# Shaping a minibinder against a Rothia helicase

The starting design is a 70-residue minibinder that lays its N-terminal loop along a helicase from Rothia, with two of its helices adding contacts. The target sequence may be just one domain of the enzyme. All structures and binding effects here are computed, not measured.

Target: MPFMSQDLTVPVYPLTSDEILVHLDQEGIGYNDFLPMYLTHSKCLPFTEIGNLTVRIATLAEFGFTRPVEFPELLKGIESQGYSACPPTTGFYLRMMLSDQNQSTDSVLSAGRTPQGAINVLTQKFTEEFEVPRMLYLRNVDGKLWLRASRFTDDYEHPLDSVFAVLVATKF

Starting design: PFYLDFEPPKSPEEEALQKRNTRALIAKAQREIGPKNPVSDAELRQMSLAQLRVLAVALVRTYAEMKRQQ

Predicted complex (target, then binder):
Amino acid sequence: MPFMSQDLTVPVYPLTSDEILVHLDQEGIGYNDFLPMYLTHSKCLPFTEIGNLTVRIATLAEFGFTRPVEFPELLKGIESQGYSACPPTTGFYLRMMLSDQNQSTDSVLSAGRTPQGAINVLTQKFTEEFEVPRMLYLRNVDGKLWLRASRFTDDYEHPLDSVFAVLVATKF
Amino acid sequence: PFYLDFEPPKSPEEEALQKRNTRALIAKAQREIGPKNPVSDAELRQMSLAQLRVLAVALVRTYAEMKRQQ
């Protein structure tokens, strides 16, 4: 099925990085080594209150980009439309809400480019160092759900058909 | 311009694919950097996936530093 844009209400609540990892293990959700690196980073600020986020999930083409886009330009373009980058741990809560995510069309885990079928959760980078993971993303690979983190240089061009979740609103 | 998402391979076929992709990434990084003594394609084909990944990170780190200084 082709991807269709959607808005989703995502309940959020305070969890430590350890509690998030325990939750993932309990739910049988896979993660790569970059996920704990992301979650334990000092700038990965957790939610401190119970609330709801409204996120919009769409391809970059649907957000109005006309060619593959580098991360700084992507962030500026999203912000110019009145959206925001998500808080850093949003991907975990989104993962919990999307048990019915469509399976990726391929099962390749590491191809040096944006994975097929990923929902990328737009967040601000923590540092200029590319080795520090920059975003969480969600995949369904052969029926297994994943929450993963990605690394890329600022000049990596995200494809137009890549899917991003961006922040529309918060209610705490 | 580089995307680095390293995974343990689940099969020999996946490992071979990951090695090919990492060698391609290294070759691209070396073209961008222009090192005095690039690792040749033949040398890269002899390296394990773990060795390729260490080299790839080192080269992309060098690349990123060069771009920040421009």
């Amino acid at each position: 099925m082709p991807f269709m844009s959607q808005d989703l209400t995502v309940p959020v609540y305070p969890l430590t990085s350890d509690e998030i990892l325990v939750h993932l293990d309990q739910e049988g959700i896979g993660y790569n080594d970059f996920l704990p690196m992301y979650l334990t980073h000092s700038k990965c600020l957790p939610f401190t209150e119970i609330g709801n986020l409204t996120v919009r999930i769409a391809t970059l083409a649907e957000f109005g980009f006309t060619r593959p886009v580098e991360f700084p330009e992507l962030l500026k373009g999203i912000e110019s439309q009145g959206y925001s980058a998500c808080p850093p741990t949003t991907g975990f809560y989104l993962r919990m809400m999307l048990s019915d995510q469509n399976q990726s069309t391929d099962s390749v885990l590491s191809a040096g480019r944006t994975p097929q079928g990923a929902i990328n959760v737009l967040t601000q980078k923590f540092t200029e160092e590319f080795e520090v993971p920059r975003m969480l993303y969600l995949r369904n690979v052969d029926g297994k759900l994943w929450l993963r983190a990605s690394r890329f240089t600022d000049d990596y061009e995200h494809p137009l058909d890549s899917v991003f979740a961006v922040l529309v609103a918060t209610k705490f | 311009p580089f995307y680095l998402d390293f995974e343990p391979p689940k099969s020999p076929e996946e490992e071979a694919l990951q090695k090919r992709n990492t060698r391609a990434l290294i070759a691209k990084a070396q073209r961008e950097i222009g090192p005095k003594n690039p690792v040749s394609d033949a040398e890269l084909r002899q390296m394990s996936l773990a060795q390729l990944r260490v080299l790839a990170v080192a080269l992309v780190r060098t690349y990123a530093e060069m771009k920040r200084q421009q």

Binder residues 1 to 7 run past the target's strand residues Tyr137, Arg148, Ser150, Arg151 and Phe152 and the loops around them. Helix 1 rests against target Val108 and Ser110, while helix 3 meets target Glu128, Phe130, Glu131 and Asp155. Each candidate carries substitutions in the binder and is compared with the working design, the best one so far.

## Candidate 1: Glu14Asp/Leu17Arg

With Glu14Asp/Leu17Arg, is predicted binding to the target tightened or loosened?

Result: Tightened, the prediction suggests. In helix 1, Glu14 only grazes target Leu109, and Asp14 makes no lasting contact. Leu17 rests on target Val108, whereas the longer, polar Arg17 hydrogen-bonds to the backbone of target Leu109. That bond may help, but the substitutions are not tested separately. Both enter the working design.

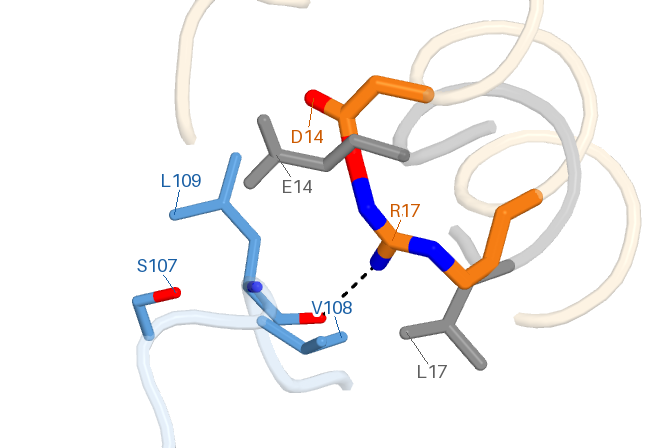
Glu14Asp/Leu17Arg near target Ser107, Val108 and Leu109, with old side chains gray, new ones orange and target residues blue. Dashes in these pictures mark polar contacts in a single prediction; the text follows the consensus of the predictions, so the two can differ.

## Candidate 2: Val57Glu/Val60Asn

Is Val57Glu/Val60Asn predicted to be a stronger binder, a weaker binder, or no different?

Result: A far weaker binder, as modelled. These helix 3 valines lie against target Glu131 and Phe130 respectively, and without them the binder cannot be placed reliably. Glu57 might repel the target glutamate, and polar Asn60 might suit the aromatic ring poorly; either could be responsible.

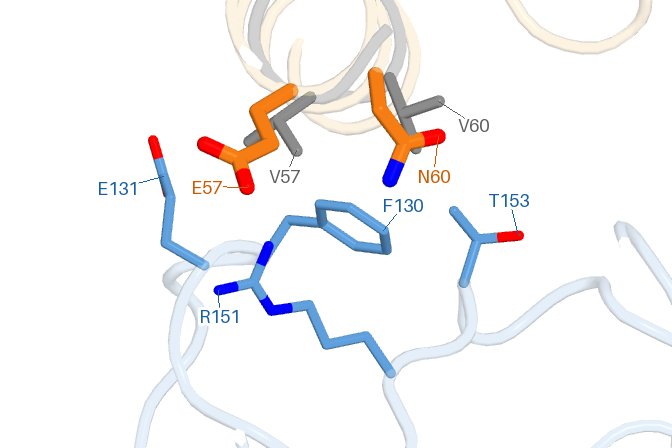
Val57Glu/Val60Asn laid onto the earlier design's pose, beside target Phe130, Glu131, Arg151 and Thr153.

## Candidate 3: Tyr3Ala/Lys67Tyr

Is Tyr3Ala/Lys67Tyr predicted to bind less well than the working design?

Result: Yes, much weaker binding is predicted. Tyr3, in the loop, nestles among target residues 112 to 115, Ser150, Phe152 and Tyr156, and hydrogen-bonds to Ser150. Lys67, in helix 3, merely brushes target Asp155. The candidate has no dependable binding position. Removing the well-surrounded ring is the likelier cause, though the pairing leaves that unproven.

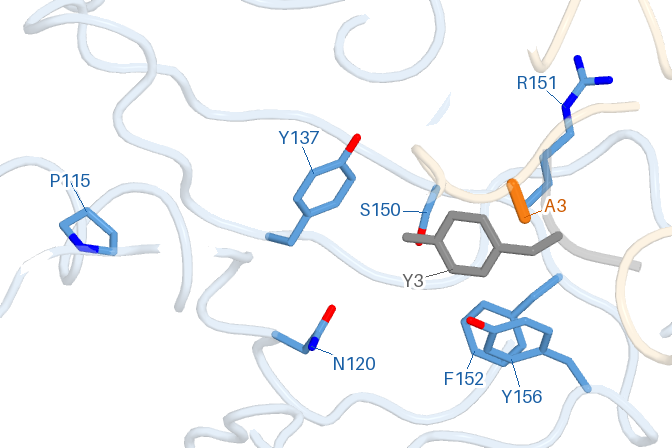
Tyr3Ala with target Pro115, Ser150, Phe152 and Tyr156.

## Candidate 4: Leu4Lys

Does Leu4Lys tighten or loosen modelled binding?

Result: It loosens it greatly, by prediction. Leu4 sits against target Phe130 while its backbone pairs with that of target Arg151. With lysine, no convincing complex forms. A positive charge probably fits badly between an aromatic ring and an arginine.

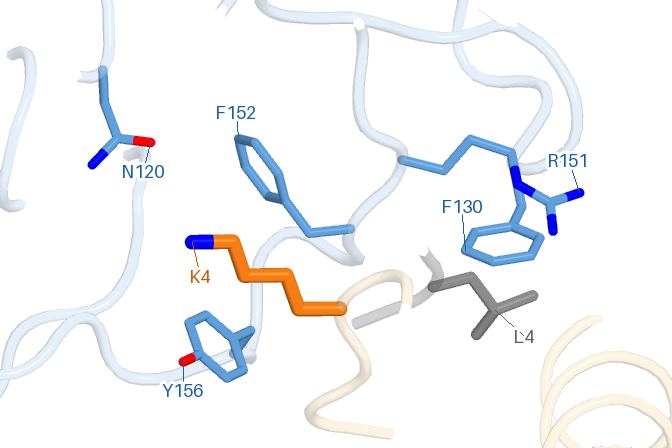
Leu4Lys with target Phe130, Arg151 and Phe152.

## Candidate 5: Glu7Gly

Which bin of predicted binding does Glu7Gly belong in: stronger, weaker or unchanged?

Result: Stronger, in the model. Glu7 leans on target Leu109; Gly7 instead makes a backbone hydrogen bond to target Ser110. Binder Asp5 gains backbone bonds to target Asn32 and Arg148, and binder Leu4 reaches target Phe34. Lacking a side chain, glycine may let the loop settle closer. It is carried forward.

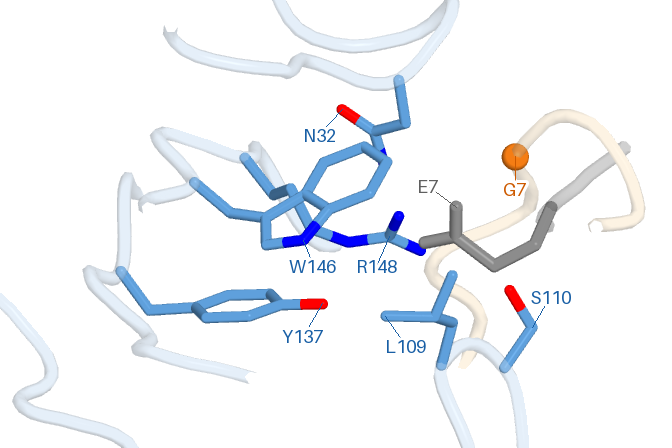
Glu7Gly with target Asn32, Leu109, Ser110 and Arg148.

## Candidate 6: Gly7Ala

Should Gly7Ala be expected to bind less well than the working design?

Result: No, comparable binding is expected. Ala7 keeps the backbone bond to target Ser110 and touches target Leu109 and Arg148. Binder Asp5 and Phe6 lose backbone bonds, but Asp5 gains another hydrogen bond to Ser110, and binder Pro8 meets target Asn32 and Trp146. These shifts seem to balance, and glycine stays.

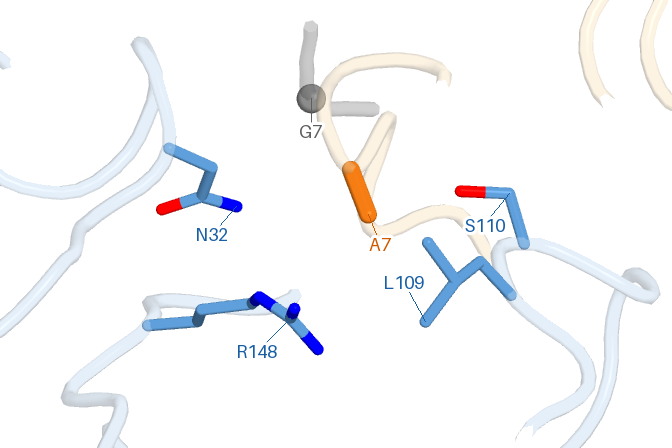
Gly7Ala with target Asn32, Leu109, Ser110 and Arg148.

## Candidate 7: Val57Tyr

With Val57Tyr, is computed binding tightened or loosened?

Result: Sharply loosened, going by the calculation. Val57 touches target Glu131, while Tyr57 spreads across target Phe130, Glu131 and Arg151. Elsewhere, binder Lys10 loses its bond to target Ser107, though binder Tyr3 and Asp5 gain polar contacts. The contacts do not explain so large a drop; the ring may be too bulky here.

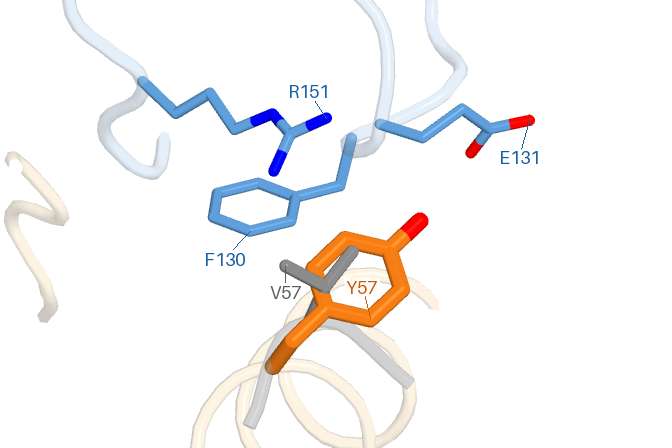
Val57Tyr with target Phe130, Glu131 and Arg151.

## Candidate 8: Gly7Lys

Sort Gly7Lys into one of three predicted bins: stronger binder, weaker binder, or no change.

Result: A much weaker predicted binder. In place of glycine's backbone bond to target Ser110, Lys7 brings a positive charge up against target Arg148. Binder Asp5 and Phe6 lose backbone bonds, but they do so with alanine too, so lysine's size and charge are the better suspects.

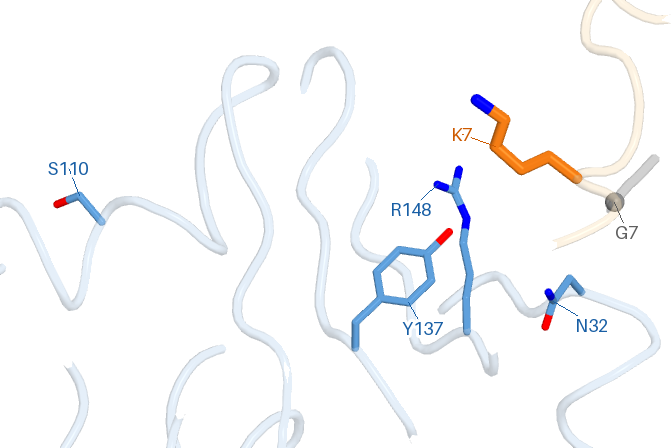
Gly7Lys with target Asn32, Ser110, Tyr137 and Arg148.

## Candidate 9: Lys10Glu

Is weaker binding expected from Lys10Glu?

Result: No; better binding is predicted. Glu10 keeps this loop position's contact with target Leu109 but gives up lysine's bond to the backbone of target Ser107. Binder Gly7 also loses its bond to target Ser110. In exchange, binder Phe6 pairs backbones with target Asp33, binder Arg53 forms a salt bridge with that aspartate, and binder Arg17 meets target Val108. The benefit appears indirect, perhaps from a reseated loop. Glu10 joins the working design.

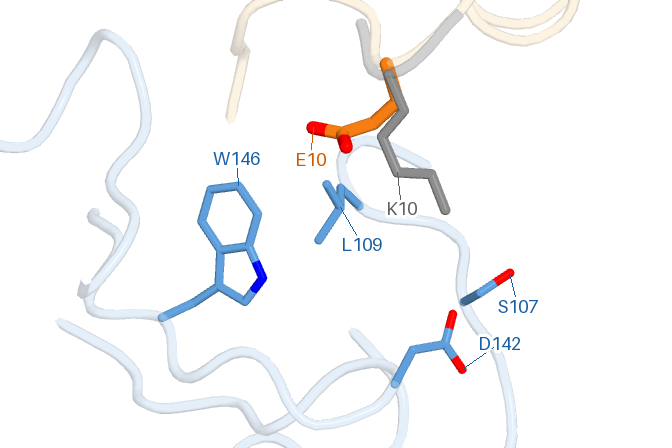
Lys10Glu with target Ser107, Leu109, Asp142 and Trp146.

## Candidate 10: Gly7Lys

Now that Glu10 is present, does Gly7Lys tighten or loosen predicted binding?

Result: Loosened again, and greatly, as computed. Gly7 now only skims target Asn32, Asp33, Ser110 and Arg148, whereas Lys7 presses on Arg148. Binder Pro8 gains contacts, but binder Pro1 loses target Tyr156 and binder Tyr3 loses target Gly112 and Arg113. The disturbance seems to travel along the loop.

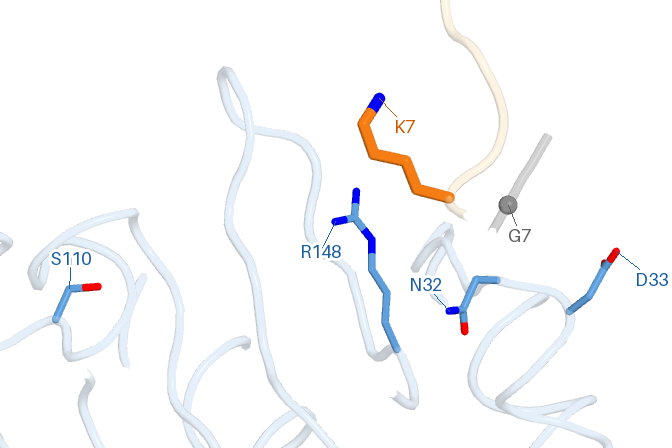
Gly7Lys with target Asn32, Asp33, Ser110 and Arg148.

## Candidate 11: Arg61Lys

Is Arg61Lys modelled as stronger, weaker or unchanged as a binder?

Result: Essentially unchanged, by prediction. Arg61, in helix 3, lies against target Glu131 and forms a salt bridge with it. Lys61 does both and also bridges to target Glu129, without evident benefit. Either positive side chain seems to suit this acidic patch, and arginine stays.

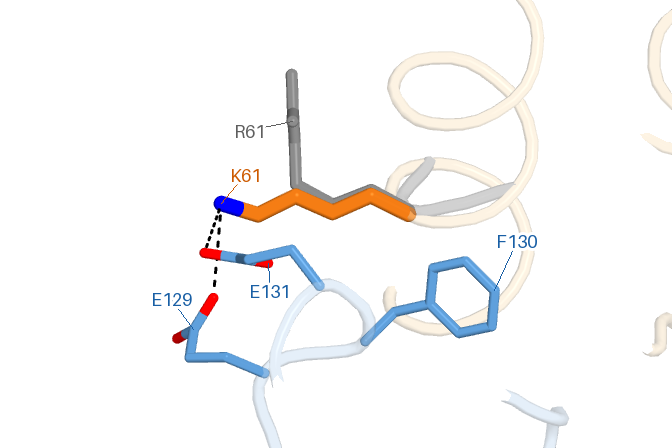
Arg61Lys with target Glu129, Phe130 and Glu131.

## Candidate 12: Val60Ile

Is Val60Ile expected to bind less well than the working design?

Result: No, similar binding is expected. Isoleucine, also branched and hydrophobic, rests on target Phe130 as valine does, while binder Asp5 loses a contact with target Ser150. The extra carbon apparently fits but adds little, so valine remains.

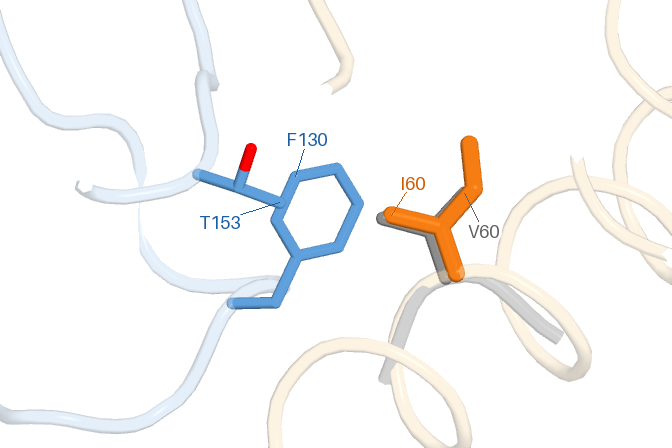
Val60Ile with target Phe130 and Thr153.

## Candidate 13: Phe2Leu

With Phe2Leu, is predicted binding tightened or loosened?

Result: Heavily loosened, the model indicates. Leu2 preserves both backbone hydrogen bonds to target Thr153 but loses the ring's packing against it. Farther along, binder Glu10 shifts from target Leu109 to Trp146, and binder Asp5 and Gln18 touch target Ser110. The broad aromatic face may steady the loop's end in a way leucine cannot.

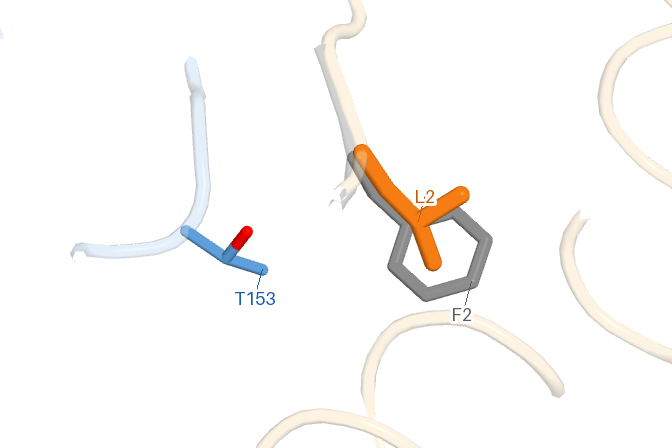
Phe2Leu with target Thr153.

## Candidate 14: Tyr63Phe

Where is Tyr63Phe predicted to fall: stronger binder, weaker binder, or no change?

Result: A weaker binder, as modelled. Both rings lie against target Thr153 and Asp155 from helix 3, but only tyrosine has a hydroxyl to hydrogen-bond with Asp155. Losing that bond is the probable cost.

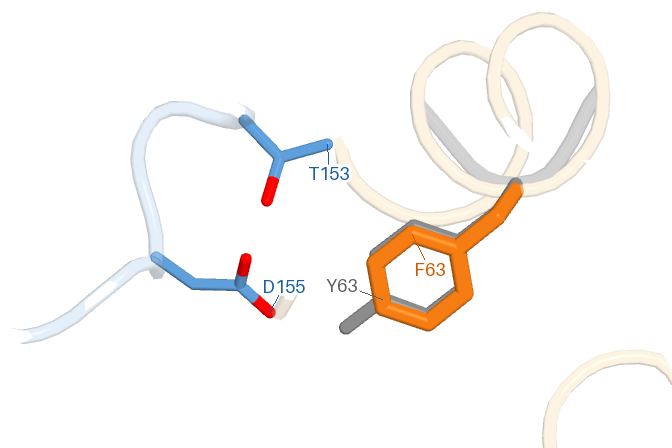
Tyr63Phe with target Thr153 and Asp155.

## Candidate 15: Gly7Arg

Would Gly7Arg be expected to bind less well than the working design?

Result: Yes, far weaker binding is predicted. Where glycine makes only glancing contact, Arg7 lies against the like-charged target Arg148. Binder Asp5 loses its backbone bonds to target Ser110 and Arg148 and its contact with Ser150. As with lysine, crowding and repulsion may both contribute.

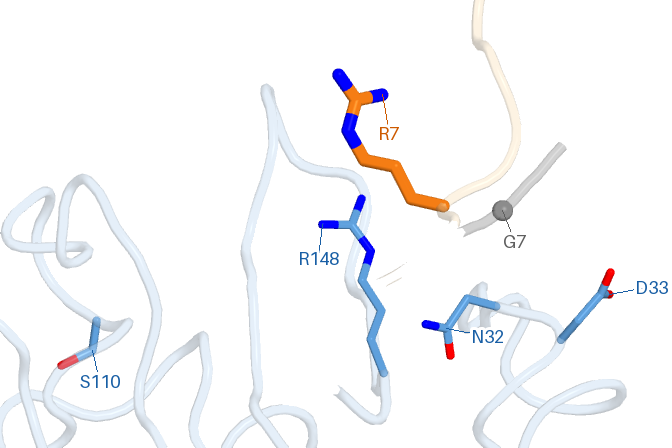
Gly7Arg with target Asn32, Asp33, Ser110 and Arg148.

## Candidate 16: Gly7Tyr

Does Gly7Tyr tighten or loosen computed binding?

Result: It loosens predicted binding greatly. Unlike glycine, Tyr7 rests on target Leu109 and hydrogen-bonds to its backbone. However, binder Asp5 loses backbone bonds to target Ser110 and Arg148, and binder Phe6 loses its pairing with target Asp33. Tyrosine is uncharged, which suggests that bulk alone can unseat this loop.

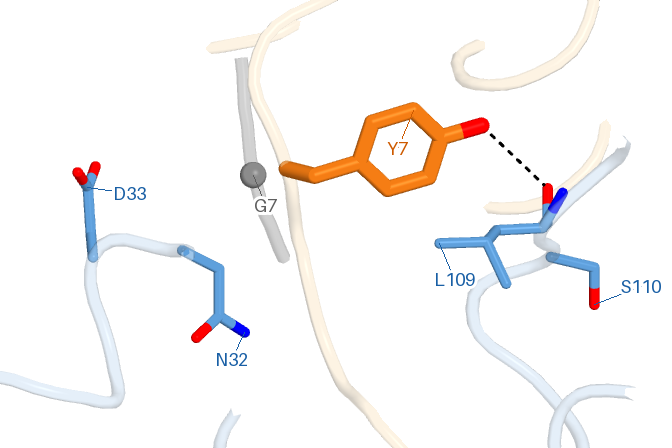
Gly7Tyr with target Asn32, Asp33, Leu109 and Ser110.

## Candidate 17: Gly7Ser/Arg17Leu

Sort Gly7Ser/Arg17Leu by its predicted binding: stronger, weaker or unchanged.

Result: Weaker, according to the model. Ser7 adds a hydrogen bond to target Arg148, while Leu17 fails to keep arginine's contact with target Val108. Target Asp33 loses both its backbone pairing with binder Phe6 and its salt bridge with binder Arg53. The cost cannot be assigned to either substitution alone, and neither is kept.

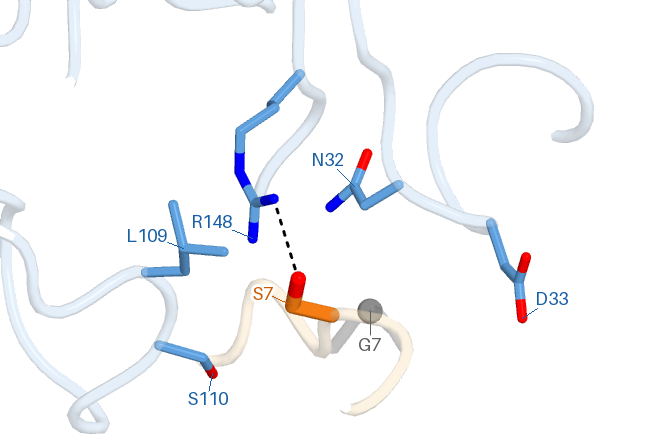
Gly7Ser with target Asn32, Asp33, Leu109, Ser110 and Arg148.

## The final design

The best design overall is candidate 9, which carries Glu7Gly, Lys10Glu, Glu14Asp and Leu17Arg. It is predicted to bind far better than the starting design, and its interface is modelled with confidence.

Final design: PFYLDFGPPESPEDEARQKRNTRALIAKAQREIGPKNPVSDAELRQMSLAQLRVLAVALVRTYAEMKRQQ

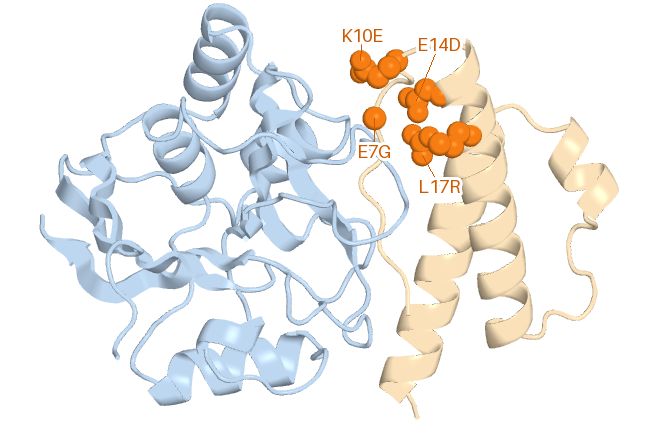
The final complex, with the target pale blue, the binder pale orange and the side chains that differ from the start as orange spheres.

## What this target wants from a binder

The predictions favor a closely seated N-terminal loop whose backbone, at binder positions 2, 4, 5 and 6, hydrogen-bonds to target Thr153, Arg151, Arg148, Ser110, Asn32 and Asp33. They favor phenylalanine over leucine at position 2, and hydrophobic leucine over lysine at 4. The tyrosine at 3 looks worth keeping for its extensive packing, though it is never changed alone. Position 7 does best with glycine or alanine, and position 10 with glutamate rather than lysine. Asp14 and Arg17 are supported as a pair.

On helix 3, the predictions favor a compact valine at 57, valine or isoleucine at 60 against target Phe130, arginine or lysine at 61 beside target Glu131, and a tyrosine at 63 that can bond to target Asp155.

They disfavor large or positive side chains at 7, next to target Arg148, as well as tyrosine at 57 and polar replacements at 57 and 60 together. Extra contacts at a substituted residue do not by themselves signal stronger predicted binding, so each substitution is best judged by how the whole interface responds.